A helical surface that mixes greasy side chains with charged ones poses an awkward chemical problem: a binder has to cover the nonpolar part without leaving the neighbouring charges stranded away from water. The site here was such a surface on L-fuculose phosphate aldolase from Pseudomonadota, and the binder was a nanobody. All structures and binding effects below were model predictions, so experiments might tell a different story.

Target sequence: MSVHDETRLREQIATLGQSLFDRGLTMGSSGNISVRTEDGGWLMTPTNACLGRLDPARISRLDRNGHWQDGDKPTKEHFLHMAMYAERPRSEAIVHLHSTHSVAVSCLPGIDPYDCIPHSPPTT

Starting nanobody: DVQLVESGGGLVQPGGSLRLSCAASESISNIKYLAWYRQGPGEQRELVAVILRSGGEFYADSVKGRFTISRDNAKNMVYLLMSNLRPEDTAVYYCNRLDAGPWGQGTQVTVSS

Predicted complex (target, then binder):
Amino acid sequence: MSVHDETRLREQIATLGQSLFDRGLTMGSSGNISVRTEDGGWLMTPTNACLGRLDPARISRLDRNGHWQDGDKPTKEHFLHMAMYAERPRSEAIVHLHSTHSVAVSCLPGIDPYDCIPHSPPTT
Amino acid sequence: DVQLVESGGGLVQPGGSLRLSCAASESISNIKYLAWYRQGPGEQRELVAVILRSGGEFYADSVKGRFTISRDNAKNMVYLLMSNLRPEDTAVYYCNRLDAGPWGQGTQVTVSS
Repeated sequence: MSVHDETRLREQIATLGQSLFDRGLTMGSSGNISVRTEDGGWLMTPTNACLGRLDPARISRLDRNGHWQDGDKPTKEHFLHMAMYAERPRSEAIVHLHSTHSVAVSCLPGIDPYDCIPHSPPTT
Repeated sequence: DVQLVESGGGLVQPGGSLRLSCAASESISNIKYLAWYRQGPGEQRELVAVILRSGGEFYADSVKGRFTISRDNAKNMVYLLMSNLRPEDTAVYYCNRLDAGPWGQGTQVTVSS
């Protein structure tokens, strides 16, 4: 995986997190995002991170075996993301949101800050 | 929407066991992700276990090896078998689907000597 590609993905995760936060779809340290990398690993939001204040450099990097390699400690819900990628091997990104009233998960074919709005579960 | 009603909570001593049940108002056979969450006093709700439609089971580090999630599609039930319970497991436990759904009332588990 090139340094350029990883940096781009880190910035896209931060931008998506900010967008979700600004829309009121997440608050505090709830919610988490992961993106599959070309080398078969993942970038993932850290434990206790506010999605509206993500630091791209501190986003967690996990290797293809799910082992934490880089950045801050991954979200406590990393096992949820691993479960979803195991069931949906073609998913490129996962957004997990929850509030005091409901739960939502989106499994995406890629990450696009302008097209990553939570919606009804897909049938893929 | 599928309604999910939790039951089976209670008071139990440390080291004890308890089985929680979650009854669904409709068939759960096609629900991709079913889960148990818990919320302790003054704490944020946290995910503890997930079971997939395929039967795959995933657990938070804090409960791995002690809790077992299961689903019975014929009975429209989800279960959480909790063993070797600790005081920090004290919480209201909620059953939910991961991909959408409102929270139920939950069931209280209290682990106290």

Residues are numbered sequentially along each chain, without an antibody numbering scheme. In the starting model, the binder's framework residue Leu47 lay against the target's Glu77, Phe79 and Leu80, and its Ala60 also touched Phe79. The binder's CDRs placed Tyr33 on Met84, Leu52 on Glu87, Phe58 on Ala83, and Leu98 on Leu80 and Met84. Its Lys32 sat near the like charge of the target's Arg88, while its Gly101 and Trp103 met a separate stretch of the target, from Ser99 to Val103. Every change was made in the binder, on the best design so far.

The first trial assessed p.Leu52Thr in CDR2, and the binder was predicted to outperform the starting design. Leucine had only rested against the target's Glu87, whereas threonine kept that contact and added a hydrogen bond. A small side chain with a hydroxyl is a more natural neighbour for a carboxylate than a pure hydrocarbon, which probably helped. Elsewhere, the binder's Tyr33 gained hydrogen bonds to the target's Arg88 and Met84 backbone, and its Phe58 reached Phe79. Thr52 was carried forward.

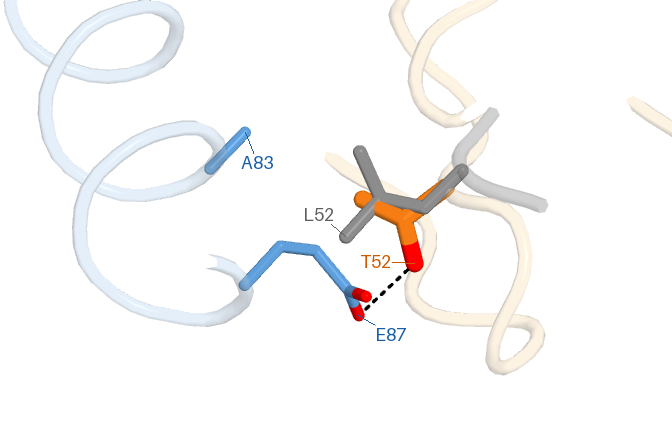
The p.Leu52Thr change beside the target's Ala83 and Glu87, with the old side chain in gray, the new one in orange and target residues in blue. These views use one predicted model apiece and draw its polar contacts as dashes; the text follows the consensus of the predictions, so the two can differ.

When p.Thr52Asn was introduced, the predicted verdict for binding was impairment. Asparagine still touched and hydrogen-bonded to the target's Glu87, but the binder's Tyr33 lost both of the bonds it had just gained. A hydrogen bond donor at position 52 was apparently not enough, and threonine's compact, branched shape may have mattered too. Thr52 stayed.

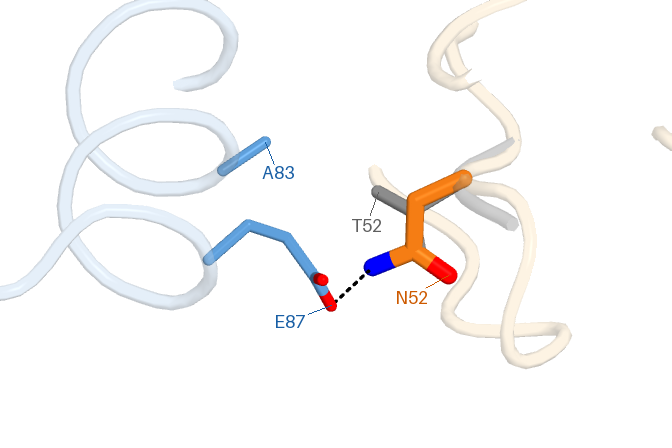
The p.Thr52Asn change with the target's Ala83 and Glu87.

For p.Thr52Tyr, the prediction amounted to a large setback. Where threonine had bonded to the target's Glu87, the tyrosine variant could not be placed with any confidence, leaving no new contacts to interpret. Tyrosine also has a hydroxyl, but carries it at the far end of a ring that was plausibly too bulky here.

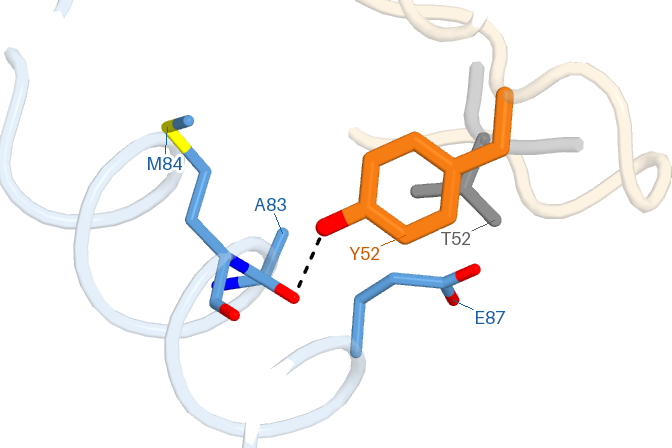
The p.Thr52Tyr change with the target's Ala83, Met84 and Glu87.

With p.Ser54Arg, also in CDR2, the modelled binder performed about like the best design so far. Serine had hydrogen-bonded to the target's Glu87. Arginine lay against that glutamate, formed a salt bridge with it and made a hydrogen bond involving the backbone, while the overall pose shifted. The charge pair may simply have been offset by the cost of desolvating and restraining a long, flexible side chain. Ser54 was kept.

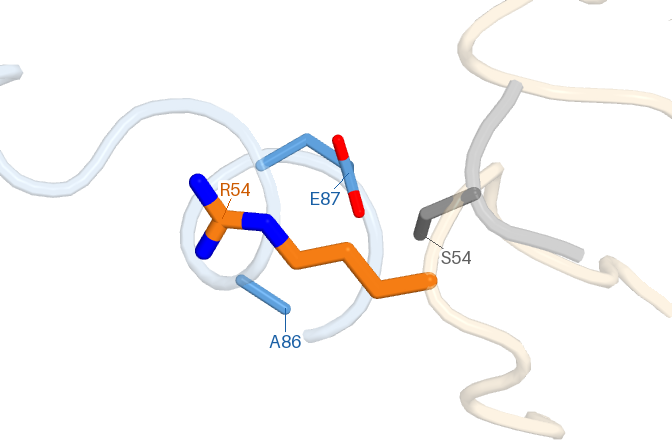
The p.Ser54Arg change with the target's Ala86 and Glu87.

Introducing p.Phe58Leu in CDR2 impaired predicted binding severely. Phenylalanine had spanned the target's Phe79, Met82 and Ala83, and leucine no longer reached Met82. The binder's Leu47 picked up a backbone hydrogen bond to Glu77, but its Thr52 lost the bond to Glu87, and its Tyr33 lost both its contact with Glu87 and its bond to the Met84 backbone. This suggested that the flat ring helped seat the neighbouring binder residues as well as covering its own patch. The change was dropped.

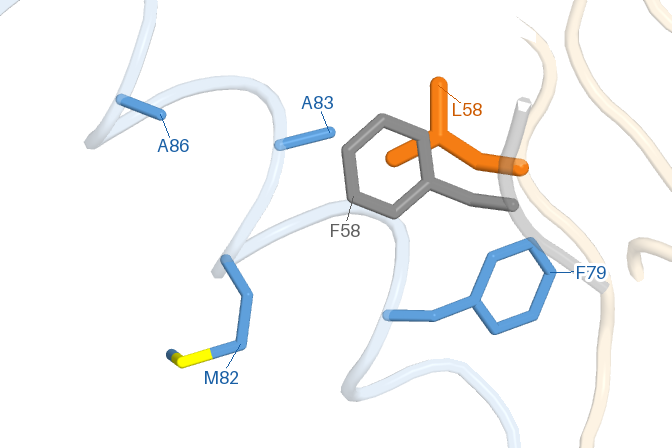
The p.Phe58Leu change with the target's Phe79, Met82, Ala83 and Ala86.

Next door, p.Tyr59Phe came out as an essentially neutral change in the prediction. Either ring only grazed the target's Phe79, so the hydroxyl presumably had little to do at the interface. Tyr59 remained.

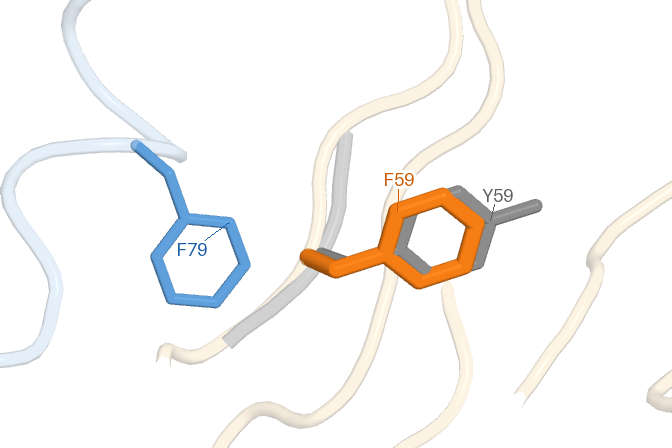
The p.Tyr59Phe change with the target's Phe79.

Assessed next was p.Phe58Trp, and the binder was predicted to fall far short of the best design so far. Phenylalanine's fit against the target's Phe79, Met82 and Ala83 gave way to a complex with no reliable arrangement. Although that left no contacts to examine, the larger indole may not have fitted. Being aromatic did not seem sufficient, and Phe58 stayed.

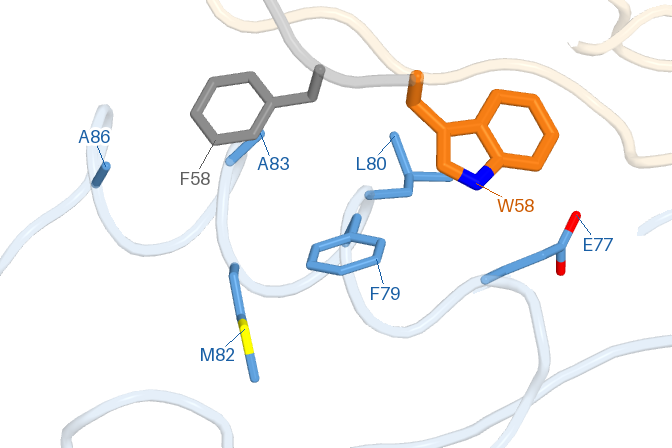
The p.Phe58Trp change with the target's Glu77, Phe79, Leu80, Met82, Ala83 and Ala86.

When p.Tyr33Phe was introduced in CDR1, the computed verdict was improvement. Tyrosine had lain against the target's Met84, Glu87 and Arg88, hydrogen-bonding to Arg88 and the Met84 backbone. Phenylalanine gave up those bonds and settled on Ala83, Met84 and Glu87, and the binder's framework Asp61 gained a hydrogen bond to the target's His78. A hydroxyl has to shed water to bond at an interface, so its net value can be small, and removing it may have let the ring sit better on the nonpolar part of the helix. Phe33 was carried forward alongside Thr52.

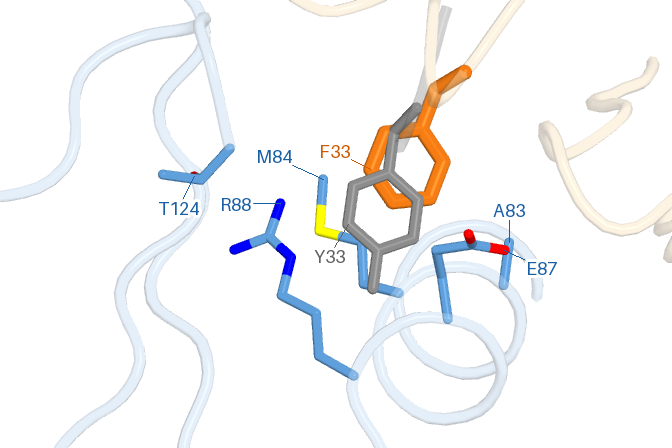
The p.Tyr33Phe change with the target's Ala83, Met84, Glu87, Arg88 and Thr124.

The summary for p.Phe58Val was a major predicted setback. In this background phenylalanine had covered the target's Phe79, Met82, Ala83 and Ala86, while valine kept only Phe79 and Ala83. The pose moved: the binder's Val50 came off those same residues, and the bond from its Asp61 to His78 disappeared. New hydrogen bonds from the binder's Tyr37 and Gln44 to the target's His96 and Ser29, respectively, did not compensate. With leucine, tryptophan and valine all faring badly, position 58 appeared to need both the size and the shape of phenylalanine.

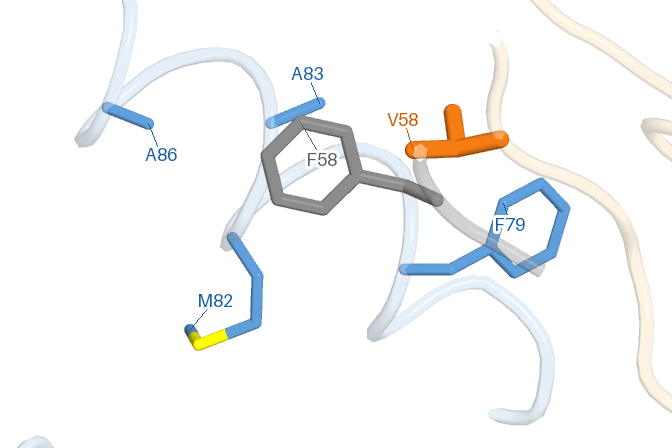
The p.Phe58Val change with the target's Phe79, Met82, Ala83 and Ala86.

With p.Thr52Val, the binder was computed to underperform the best design so far. Threonine had been touching the target's Ala83 and hydrogen-bonding to Glu87, whereas valine merely leaned on Glu87. Since valine is nearly the same shape, with a methyl in place of the hydroxyl, this was good evidence that the hydroxyl mattered. Together with the asparagine result, it suggested that shape and hydrogen bonding were needed in combination.

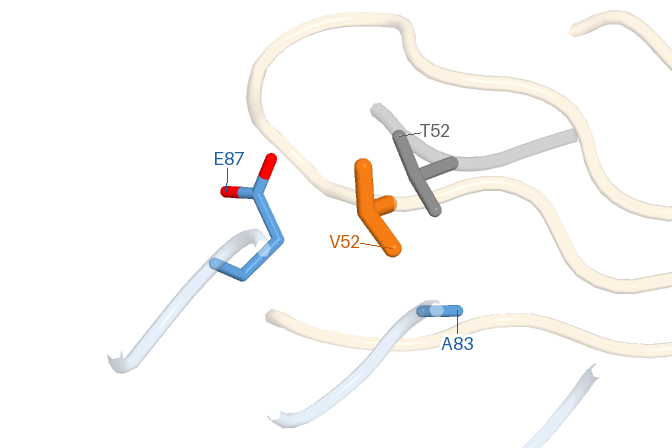
The p.Thr52Val change with the target's Ala83 and Glu87.

Putting p.Val50Leu into CDR2 weakened predicted binding. Valine had sat against the target's Phe79 and Ala83, and leucine kept Ala83 but traded Phe79 for Leu80. Both side chains are hydrophobic, so the difference was probably geometric, with the shorter one fitting better beside Phe79. Val50 was retained.

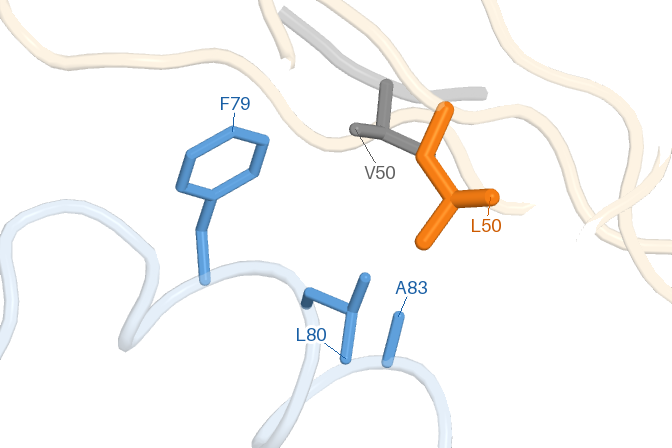
The p.Val50Leu change with the target's Phe79, Leu80 and Ala83.

In CDR1, p.Lys32Leu was likewise a setback in the model. Lysine had no persistent target contact in the best design so far, and leucine came to rest on the target's Glu87. Removing a positive charge near the target's Arg88 might have seemed attractive, but the replacement put hydrocarbon against a carboxylate, which could explain the loss. Lys32 stayed.

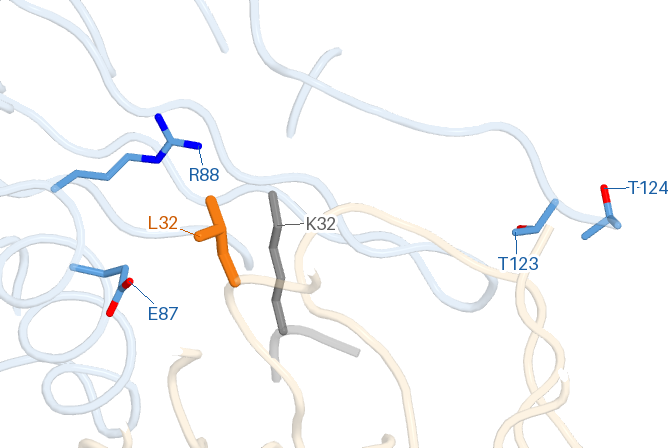
The p.Lys32Leu change with the target's Glu87, Arg88, Thr123 and Thr124.

Then p.Thr52Tyr was assessed again, now with Phe33 present, and the binder was predicted to do far worse than the best design so far. Threonine's contacts with the target's Ala83 and Glu87 once more gave way to an uncertain placement. The same result in both backgrounds supported the idea that position 52 had little room for a ring.

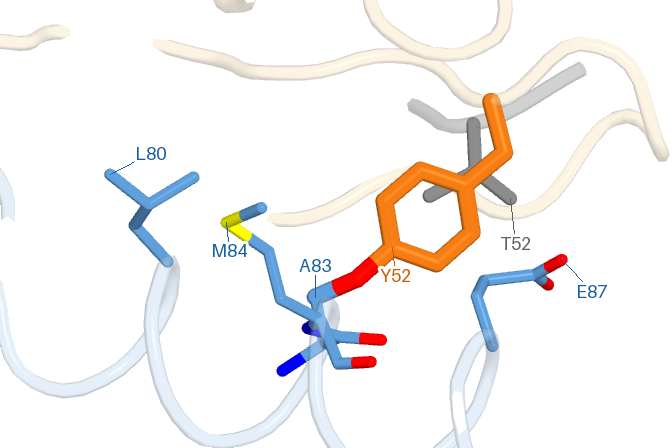
The p.Thr52Tyr change with the target's Leu80, Ala83, Met84 and Glu87.

When p.Asp99Glu was introduced in CDR3, the verdict for modelled binding was impairment. Aspartate had only brushed the target's Pro122, while the longer glutamate formed a salt bridge with the target's Arg88. Meanwhile the binder's Asp61 lost its hydrogen bond to His78. Reaching the arginine may have disturbed the fit elsewhere, though the contacts did not establish that. Asp99 was kept.

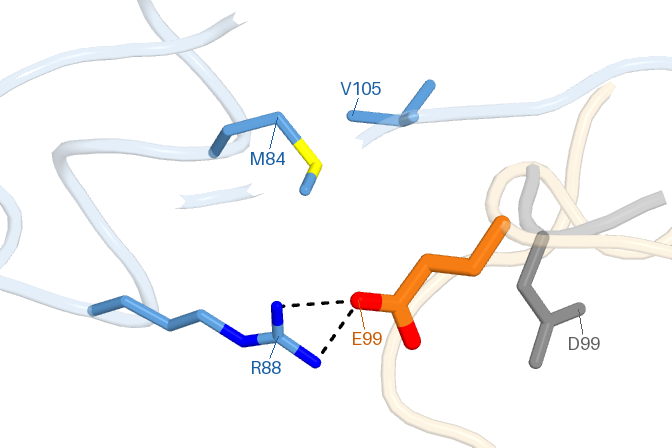
The p.Asp99Glu change with the target's Met84, Arg88 and Val105, the old binder laid onto the new pose.

For the neighbouring p.Leu98Gln, the predicted result was a setback. Leucine and glutamine both touched the target's Leu80, but the bond between the binder's Asp61 and the target's His78 was again lost. An amide is a poor partner for a leucine side chain, which offers it no hydrogen bonds, so the same contact was probably worth less. The change was not kept.

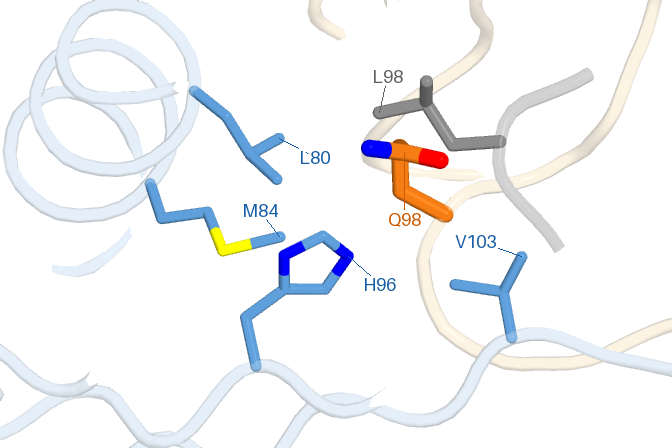
The p.Leu98Gln change with the target's Leu80, Met84, His96 and Val103.

Assessed at the same position, p.Leu98Ile gave a binder predicted to outperform the best design so far. In this background leucine had touched only the target's Leu80, whereas isoleucine met both Leu80 and Met84. The two are isomers, so branching closer to the backbone seemingly let the same amount of hydrocarbon cover the patch better. Ile98 was carried forward.

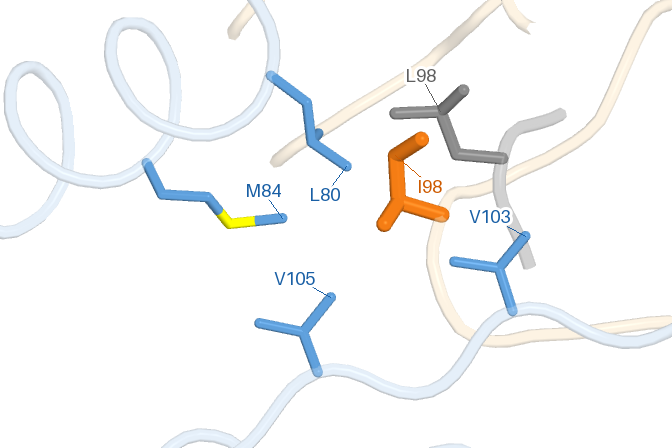
The p.Leu98Ile change with the target's Leu80, Met84, Val103 and Val105.

The best design overall combined p.Tyr33Phe, p.Leu52Thr and p.Leu98Ile. It was predicted to bind far better than the starting nanobody, although confidence in its modelled interface was only moderate.

Final nanobody: DVQLVESGGGLVQPGGSLRLSCAASESISNIKFLAWYRQGPGEQRELVAVITRSGGEFYADSVKGRFTISRDNAKNMVYLLMSNLRPEDTAVYYCNRIDAGPWGQGTQVTVSS

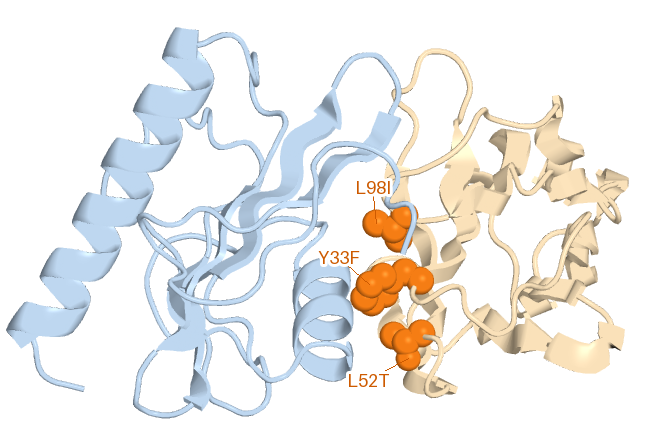
The whole final complex, with the target in pale blue, the binder in pale orange and the side chains that differ from the start as orange spheres.

Taken together, the predictions favored closely fitted nonpolar side chains over the target's Phe79, Leu80, Met82, Ala83 and Met84. On the binder, that meant phenylalanine at 58 across Phe79, Met82 and Ala83, phenylalanine at 33 on Ala83 and Met84, a short valine at 50, and isoleucine at 98 against Leu80 and Met84. The framework's Leu47 and Ala60 added further cover, though neither was varied. Along the polar edge, the models favored threonine at binder position 52, hydrogen-bonded to the target's Glu87, with the binder's Ser54 sharing that partner and its Asp61 bonding to His78.

The changes to avoid, according to these predictions, were above all a bulky ring at binder position 52 and a smaller or larger hydrophobe at 58. Less damaging but still disfavored were losing the hydroxyl at 52, leucine at 32 or 50, and a polar amide at 98. New salt bridges from binder positions 54 and 99 brought no predicted gain, so the models favored a snug fit on the helix, with small hydrogen bond donors at Glu87, over additional charge pairs.